Scientist: The target is a ribonuclease from Sulfolobaceae: MECKCLDSDILIDFLRGKEKAVKYIESVRGSSRIVTTVINVFELYYGALKYNKDVEKLDEFLQSVEILPFTVSEAKKAAEIEVDLENRGEVIGLKDVLISSIALNNNCTIVTGNVKHFERIQGVKVENWK

The starting antibody Fv, numbered sequentially along each chain, is: VH: DVQLQESGPSLVKPSQTLSLTCSVTGDSISDNYWSWIRKFPGNRLEYMGYVNRYGYGTYNPSLKSRISITRDTSKNQYYLDLNSVTTEDTATYYCANLSLDYWGQGTLVTVSA VL: DIVLTQSPATLSVTPGNSVSLSCRASQSVEYYLHWYQQKSHESPRLLIKAASQLMSGIPSRFSGSGSGTDFTLSINSVETEDFGMYFCQQSNKGKWTFGGGTKLEIK

The predicted pose of the binder on its target:
């Protein structure tokens, strides 16, 4: 069963009821393991708290989603990713480096509208949901 | 809209330290990597080094221990210090991001007695 | 150091004609080769990233090709605004280096 690791952008649009996000998630729900990362969870809660959004709705949603942790193994992988990018003159946001480490260690495809954020990382599988 | 602007002296005497500032507007420098490049008379470009988002500098080995690149995130600026300059350090100095897709306008620094 | 050798050093062309500029690396840089334009009194401008990726806002008459050690920048139907210096630059692992440049000038 394939693993689909949802980035924050698709999760945000899903919670807003946006048609493309809903259709994507419904299209893979029966055939794929659907996960997100603790890094994405941080982003969702930060946004909800900062902009006075419905935190209780977010709490309920996250009870239904498998959330992948960030451990020492991911910390090592993330450092390897960042050093490799740096040596090639590439910079991506630190959050995306951390997300990529989790996805790589769990053999998941990152599902994101920000494909360019991830496509330079060796071994990362990326799928555009838009 | 990211913009970079070099500032500093245009004339430095041999054996002194060349100190330049890059002011960045339109974005924060905190989560990015920032470069210095120089262009010698005769159109030869040299990548000098960068400072990463953790504040650590990485430098061209040809400059050895003469170079330091640092930053001040509260001023949204980063800096070049080049010690013990000679006339061979006369060049136009550019600041840029790590990927070299945003450049400053360049500042000519002449090293002369 | 990885040495980038650009040829020719100077290329004279009549507007409307097409040209190719060469960059050769002393050892493989894979696809990590980039092309810049520098006009008089301006800063370098990134044209092509990673051998062949045309940057946003750059005219489609520019294209890049190659991998490993041999790279080409092509300009189809040179326009008067295209005259100036062209540099290649490698960002493979290690010390990053620039080529010596090609001057594109009106014939």
């Amino acid at each position: 069963m394939e693993c689909k690791c949802l980035d924050s952008d698709i999760l945000i649009d899903f919670l807003r009821g946006k048609e493309k996000a809903v259709k994507y998630i419904e299209s893979v729900r029966g055939s794929s393991r659907i996960v997100t990362t603790v890094i994405n969870v941080f982003e969702l809660y930060y946004g909800a708290l900062k902009y006075n959004k419905d935190v209780e709705k977010l709490d309920e949603f996250l009870q239904s989603v498998e959330i992948l942790p960030f451990t020492v193994s991911e910390a090592k992988k993330a450092a390897e990713i960042e050093v490799d990018l740096e040596n090639r003159g590439e910079v991506i946001g630190l959050k995306d480096v951390l997300i990529s480490s989790i996805a790589l260690n769990n053999n998941c495809t990152i599902v994101t509208g920000n494909v360019k954020h991830f496509e330079r990382i060796q071994g990362v599988k990326v799928e555009n949901w838009k | 809209d990211v913009q970079l602007q070099e500032s500093g002296p245009s004339l430095v005497k041999p054996s002194q330290t060349l100190s330049l500032t890059c002011s960045v507007t339109g974005d924060s420098i905190s989560d990015n990597y920032w470069s210095w490049i120089r262009k010698f008379p005769g159109n030869r470009l040299e990548y000098m080094g960068y400072v990463n988002r953790y504040g650590y500098g990485t430098y061209n080995p040809s400059l050895k221990s003469r170079i330091s690149i640092t930053r001040d995130t509260s001023k949204n600026q980063y800096y070049l210090d080049l010690n013990s300059v000679t006339t061979e350090d006369t060049a136009t100095y550019y600041c840029a991001n790590l990927s070299l897709d945003y450049w400053g306008q360049g500042t000519l620094v002449t090293v002369s007695a | 150091d990885i040495v980038l050798t650009q040829s020719p050093a100077t290329l004279s062309v009549t507007p409307g004609n097409s040209v190719s500029l060469s960059c050769r690396a002393s050892q493989s840089v894979e696809y990590y080769l980039h092309w810049y334009q520098q006009k008089s009194h301006e800063s370098p401008r990134l044209l092509i990233k990673a051998a062949s990726q045309l940057m946003s806002g750059i005219p489609s008459r520019f294209s890049g090709s190659g991998s490993g050690t041999d790279f080409t920048l092509s300009i189809n139907s040179v326009e008067t605004e295209d005259f100036g210096m062209y540099f290649c630059q490698q960002s493979n692992k290690g010390k990053w280096t620039f080529g010596g440049g090609t001057k594109l000038e009106i014939k």

Colleague: Every structure and outcome here is predicted; none is measured.

Scientist: VH Ser99, in CDR-H3, only grazes target Gly89. Should serine 99 to isoleucine be avoided?

Colleague: Not necessarily; it's predicted to be neutral, so the starting design stays. Isoleucine brushes target Gly89, Glu90 and Val91, probably too lightly to matter.

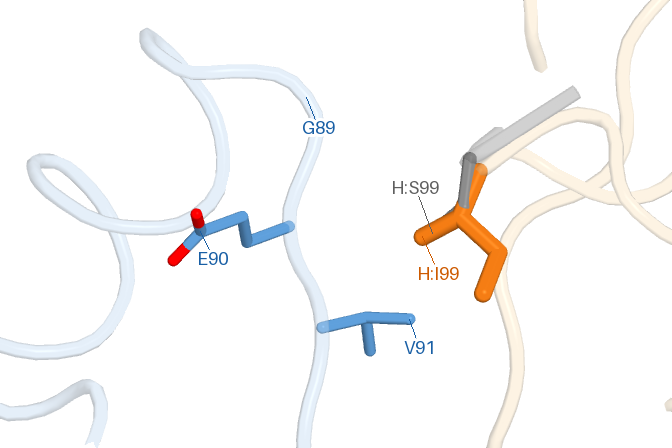
VH serine 99 to isoleucine, old side chain gray and new orange, with target Gly89, Glu90 and Val91 in blue. Throughout, dashed lines are the polar contacts of just the one model drawn; the text counts only contacts that most of the models share.

Scientist: Neighboring VH Leu98 rests against target Gly89 and Val91. True or false: the leucine 98 to phenylalanine variant binds less tightly than the start.

Colleague: False; it's predicted to bind more tightly and becomes the best design so far. The ring also reaches target Glu86 and Glu90, probably filling the space better. Elsewhere, VH Asp31 and VL Lys93 gain hydrogen bonds to the target's backbone.

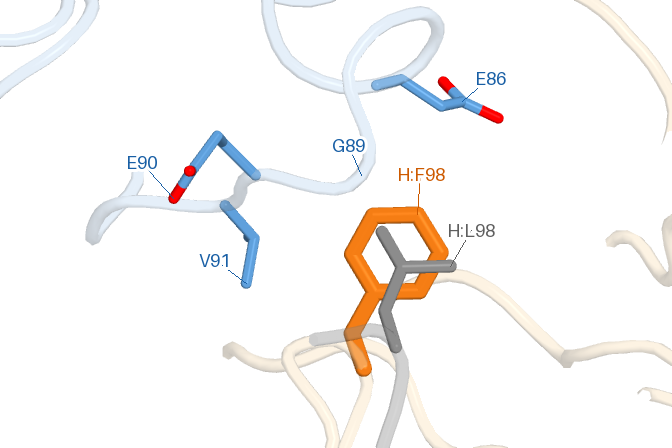
VH leucine 98 to phenylalanine, with target Glu86, Gly89, Glu90 and Val91.

Scientist: VH Asp31, in CDR-H1, contacts target Gly93 and the Leu94 backbone; VL Tyr31 has no stable contact. How does binding change with VH aspartate 31 to methionine, VH phenylalanine 98 to lysine and VL tyrosine 31 to isoleucine?

Colleague: Together they sharply erode predicted binding. Lysine hydrogen-bonds to the backbone of target Glu86, but neither other newcomer engages. Losing the ring's packing and the aspartate's bond may both contribute.

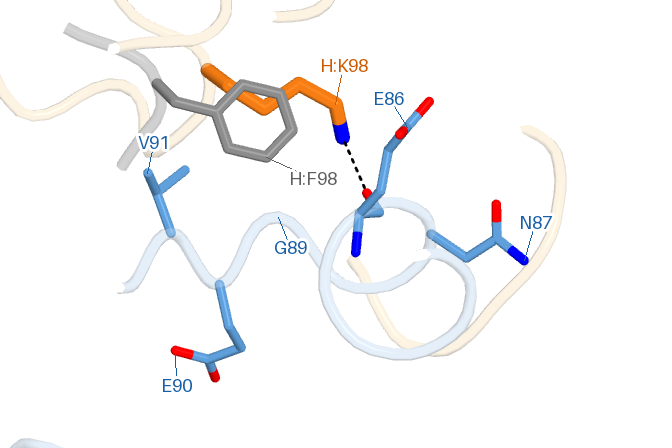
VH phenylalanine 98 to lysine, with target Glu86, Gly89 and Val91.

Scientist: VL Lys49, in the framework, forms a salt bridge with target Glu90 but lies near the similarly charged target Arg120. Should lysine 49 to glutamate be avoided?

Colleague: Not necessarily; modelled binding is about equal, and lysine stays. Glutamate pairs with target Arg120 instead, apparently an even trade.

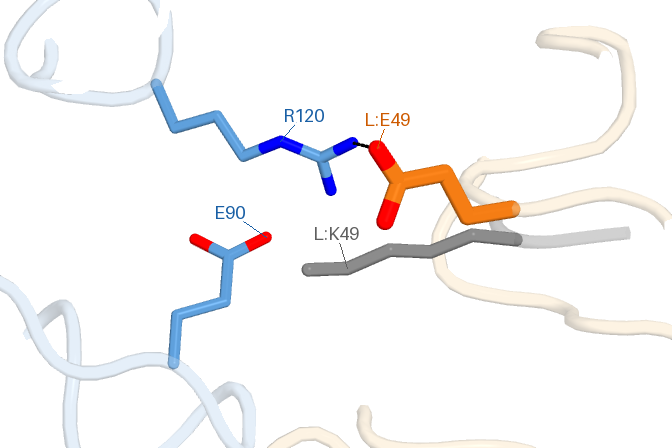
VL lysine 49 to glutamate, with target Glu90 and Arg120.

Scientist: VH Phe98 covers target Glu86 and Gly89 through Val91. True or false: phenylalanine 98 to glycine weakens the best design so far.

Colleague: True, it's predicted to bind less tightly. Glycine scarcely reaches target Gly89, and having no side chain, presumably leaves a gap.

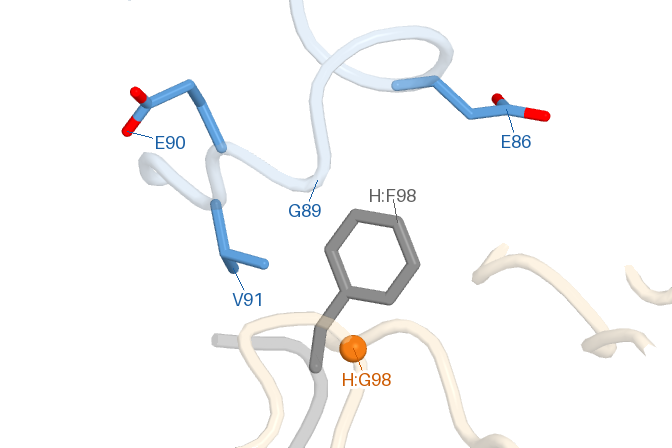
VH phenylalanine 98 to glycine, with target Glu86, Gly89, Glu90 and Val91.

Scientist: VH Arg53, in CDR-H2, salt-bridges target Glu82, hydrogen-bonds to the Ile92 backbone and leans on Leu94. VL Tyr32 and Ser91 hydrogen-bond to target Arg88. Briefly, what comes of combining VH arginine 53 to methionine, VL tyrosine 32 to serine and VL serine 91 to alanine?

Colleague: Predicted binding falls steeply. The binder's placement is too uncertain to describe new contacts, though lost polar bonds from both chains are a plausible cause.

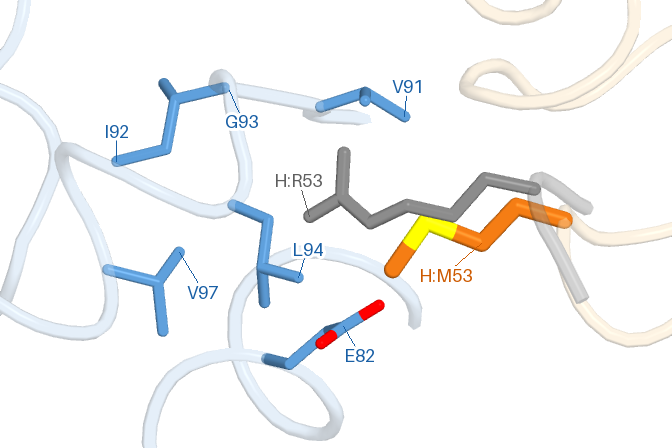
VH arginine 53 to methionine, with target Glu82, Ile92 and Leu94.

Scientist: VH Tyr56, in CDR-H2, makes no lasting target contact. Should tyrosine 56 to arginine be avoided?

Colleague: No, it boosts predicted binding and is carried forward. Arginine has no consistent partner either, so the contacts don't explain the gain.

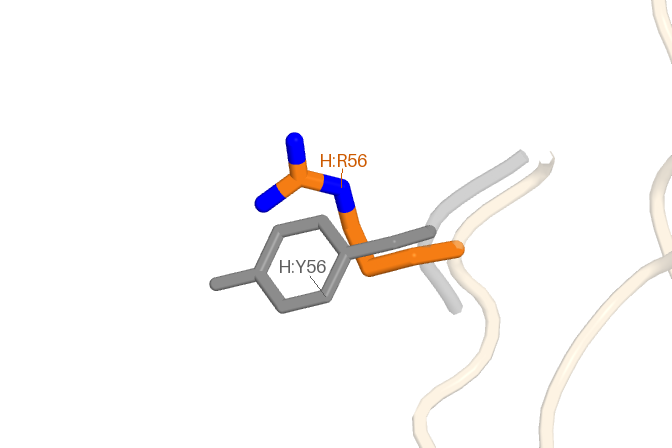
VH tyrosine 56 to arginine, with no target residue near enough to draw.

Scientist: VH Tyr33, in CDR-H1, hydrogen-bonds to target Glu82 and Glu86 and presses against Glu86 and Val91. Take tyrosine 33 to methionine, plus VH aspartate 31 to proline by target Gly93 and VH phenylalanine 98 to isoleucine over target Gly89. True or false: this variant binds less tightly.

Colleague: True, far less tightly in the prediction. Methionine keeps only packing against target Glu86, isoleucine only against Gly89, and proline skims Val91. The combined loss of hydrogen bonds and ring surface is probably responsible.

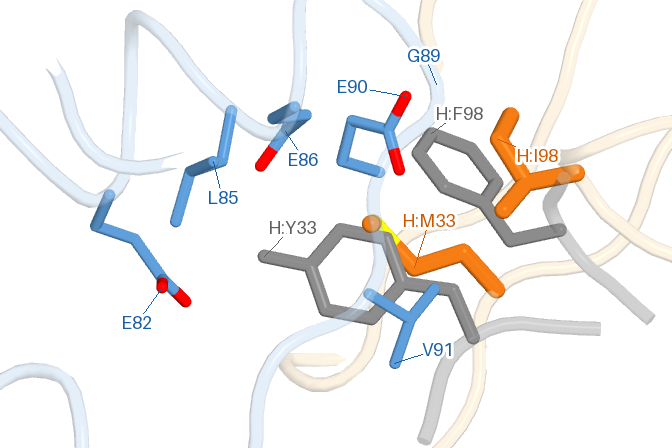
VH tyrosine 33 to methionine and phenylalanine 98 to isoleucine, with target Glu82, Glu86, Gly89 and Val91.

Scientist: VH Ser99 grazes target Gly89. VL Gln53, in CDR-L2, hydrogen-bonds to target Arg120, and VL Ser91, in CDR-L3, to the target's Arg88 backbone. Explain how VH serine 99 to glutamine, VL glutamine 53 to threonine and VL serine 91 to histidine change binding.

Colleague: They boost predicted binding, and all enter the best design so far. Glutamine hydrogen-bonds to the backbone of target Val91, histidine lies against target Arg88 and Gly89, and threonine loses the Arg120 bond. The gains seem to outweigh the losses, but no single replacement can be credited.

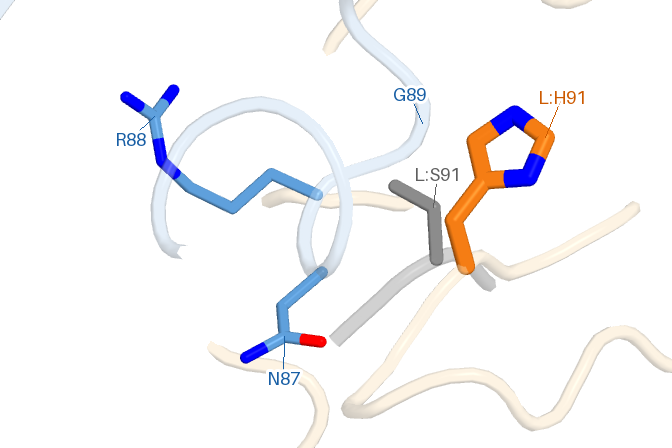
VL serine 91 to histidine, with target Asn87, Arg88 and Gly89.

Scientist: VH Tyr33 and Arg53 both hold target Glu82, while VL Gly94, in CDR-L3, just reaches target Asn87. Should we avoid combining VH tyrosine 33 to phenylalanine, VH arginine 53 to phenylalanine and VL glycine 94 to isoleucine?

Colleague: Yes, computed binding drops greatly, and no reliable arrangement emerges. Removing the hydroxyl and the positive charge may deprive the target's glutamates of partners.

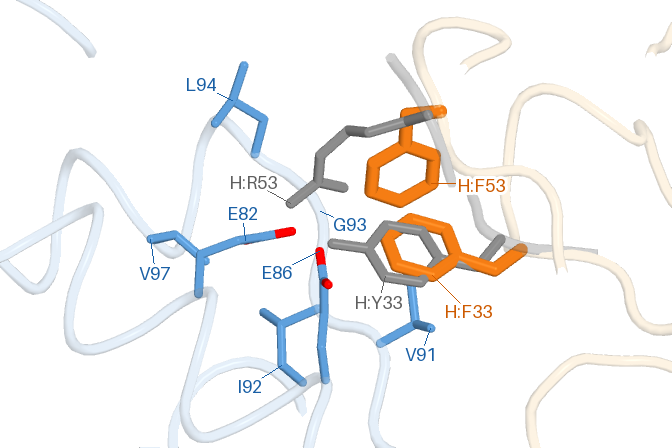
VH arginine 53 and tyrosine 33, each to phenylalanine, with target Glu82, Glu86 and Ile92.

Scientist: VH Asp31 and Arg53 both touch target Leu94, and VL Tyr32, in CDR-L1, holds target Arg88. True or false: binding weakens with VH aspartate 31 to glutamate, VH arginine 53 to asparagine and VL tyrosine 32 to arginine.

Colleague: True, the predicted loss is large. Glutamate hardly meets target Val91, asparagine only brushes target Glu82, and the new arginine sits against target Arg88. That repulsion and lost salt bridges, including VL Lys49's, probably add up.

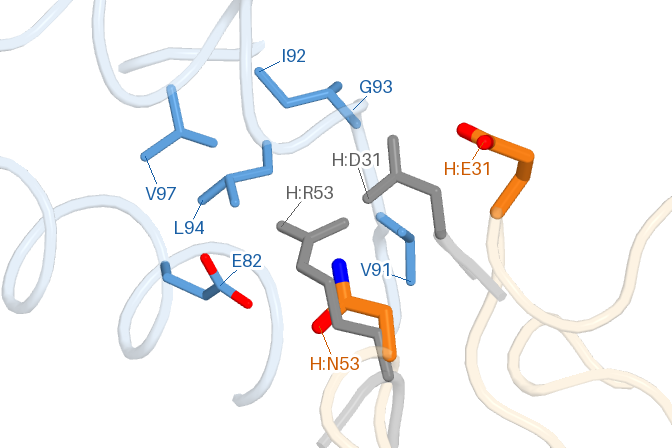
VH arginine 53 to asparagine and aspartate 31 to glutamate, with target Glu82, Val91 and Leu94.

Scientist: VH Asn32 lightly touches target Val91, VH Arg53 pairs with target Glu82, and VL Gly94 skims target Asn87. What do VH asparagine 32 to methionine, VH arginine 53 to isoleucine and VL glycine 94 to glutamine do?

Colleague: They severely erode predicted binding, leaving the new contacts uncertain. Losing the arginine is again a suspect, though it is never replaced alone.

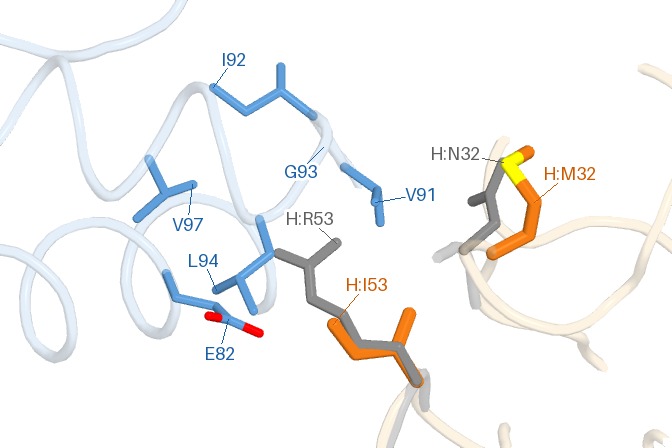
VH arginine 53 to isoleucine and asparagine 32 to methionine, with target Glu82, Val91 and Ile92.

Scientist: VH Tyr33 spans target Glu82, Glu86 and Val91. Should tyrosine 33 to glutamine, by itself, be avoided?

Colleague: Yes, predicted binding drops sharply. Glutamine retains the target Glu86 bond and Val91 contact but misses Glu82, and VH Asp31 and Gln99 lose their bonds to the target's backbone. The rigid ring may both position its hydroxyl and steady nearby contacts.

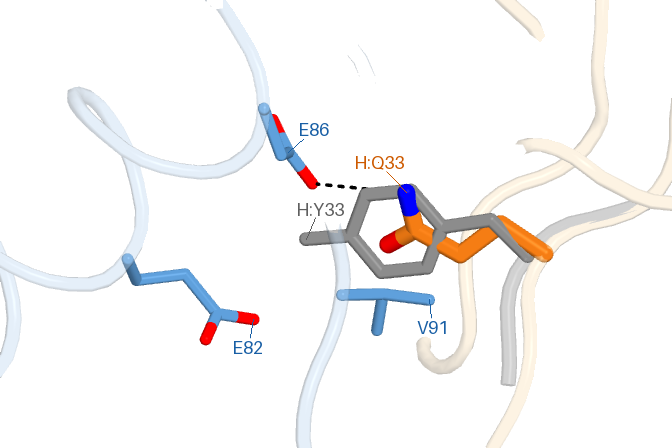
VH tyrosine 33 to glutamine, with target Glu82, Glu86 and Val91.

Scientist: VH Phe98 still covers target Glu86 and Gly89 through Val91. True or false: the phenylalanine 98 to asparagine variant binds less tightly than the best design so far.

Colleague: True, modelled binding is weaker. Asparagine rests only on target Val91, again suggesting that this spot rewards a broad nonpolar surface.

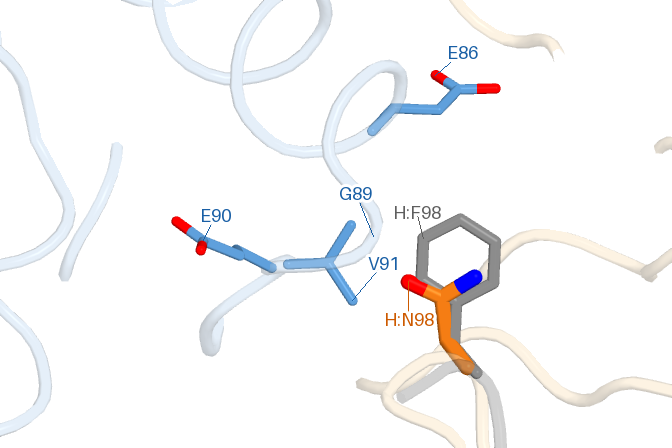
VH phenylalanine 98 to asparagine, with target Glu86, Gly89, Glu90 and Val91.

Scientist: Which design is best overall?

Colleague: The one carrying VH Arg56, Phe98 and Gln99 with VL Thr53 and His91. It has a confidently modelled interface and is predicted to bind far better than the start: VH: DVQLQESGPSLVKPSQTLSLTCSVTGDSISDNYWSWIRKFPGNRLEYMGYVNRYGRGTYNPSLKSRISITRDTSKNQYYLDLNSVTTEDTATYYCANFQLDYWGQGTLVTVSA VL: DIVLTQSPATLSVTPGNSVSLSCRASQSVEYYLHWYQQKSHESPRLLIKAASTLMSGIPSRFSGSGSGTDFTLSINSVETEDFGMYFCQQHNKGKWTFGGGTKLEIK

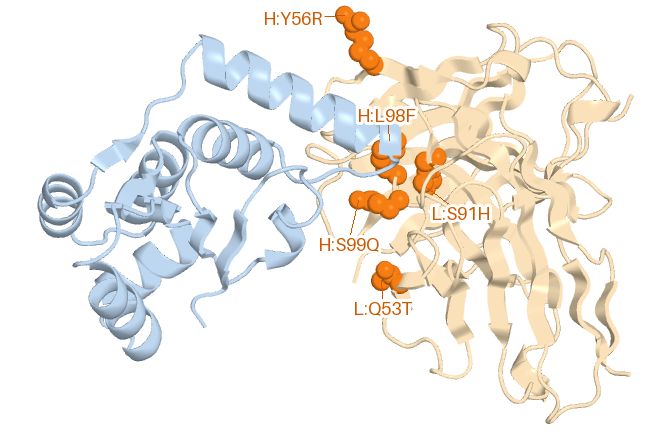
The final complex, target pale blue and binder pale orange, with side chains that differ from the start as orange spheres.

Scientist: What does this target want from a binder?

Colleague: The predictions most clearly favor tyrosine at VH 33, hydrogen-bonding to the target's helical Glu82 and Glu86, and an aromatic ring at VH 98 against the adjoining target loop, where phenylalanine beats leucine, glycine and asparagine. VH Tyr50 and Tyr54 also bond to those glutamates but are untested.

On evidence from combined replacements, they favor a positive arginine at VH 53 for target Glu82, VH Asp31 and Gln99 for the target's backbone, and VL Tyr32 and His91 around target Arg88. Arginine at VH 56 helps for unclear reasons, and VL 49 tolerates either charge. They argue against giving up the rings at VH 33 and 98, stripping polar partners from target Glu82 and, more tentatively, putting positive charge beside target Arg88.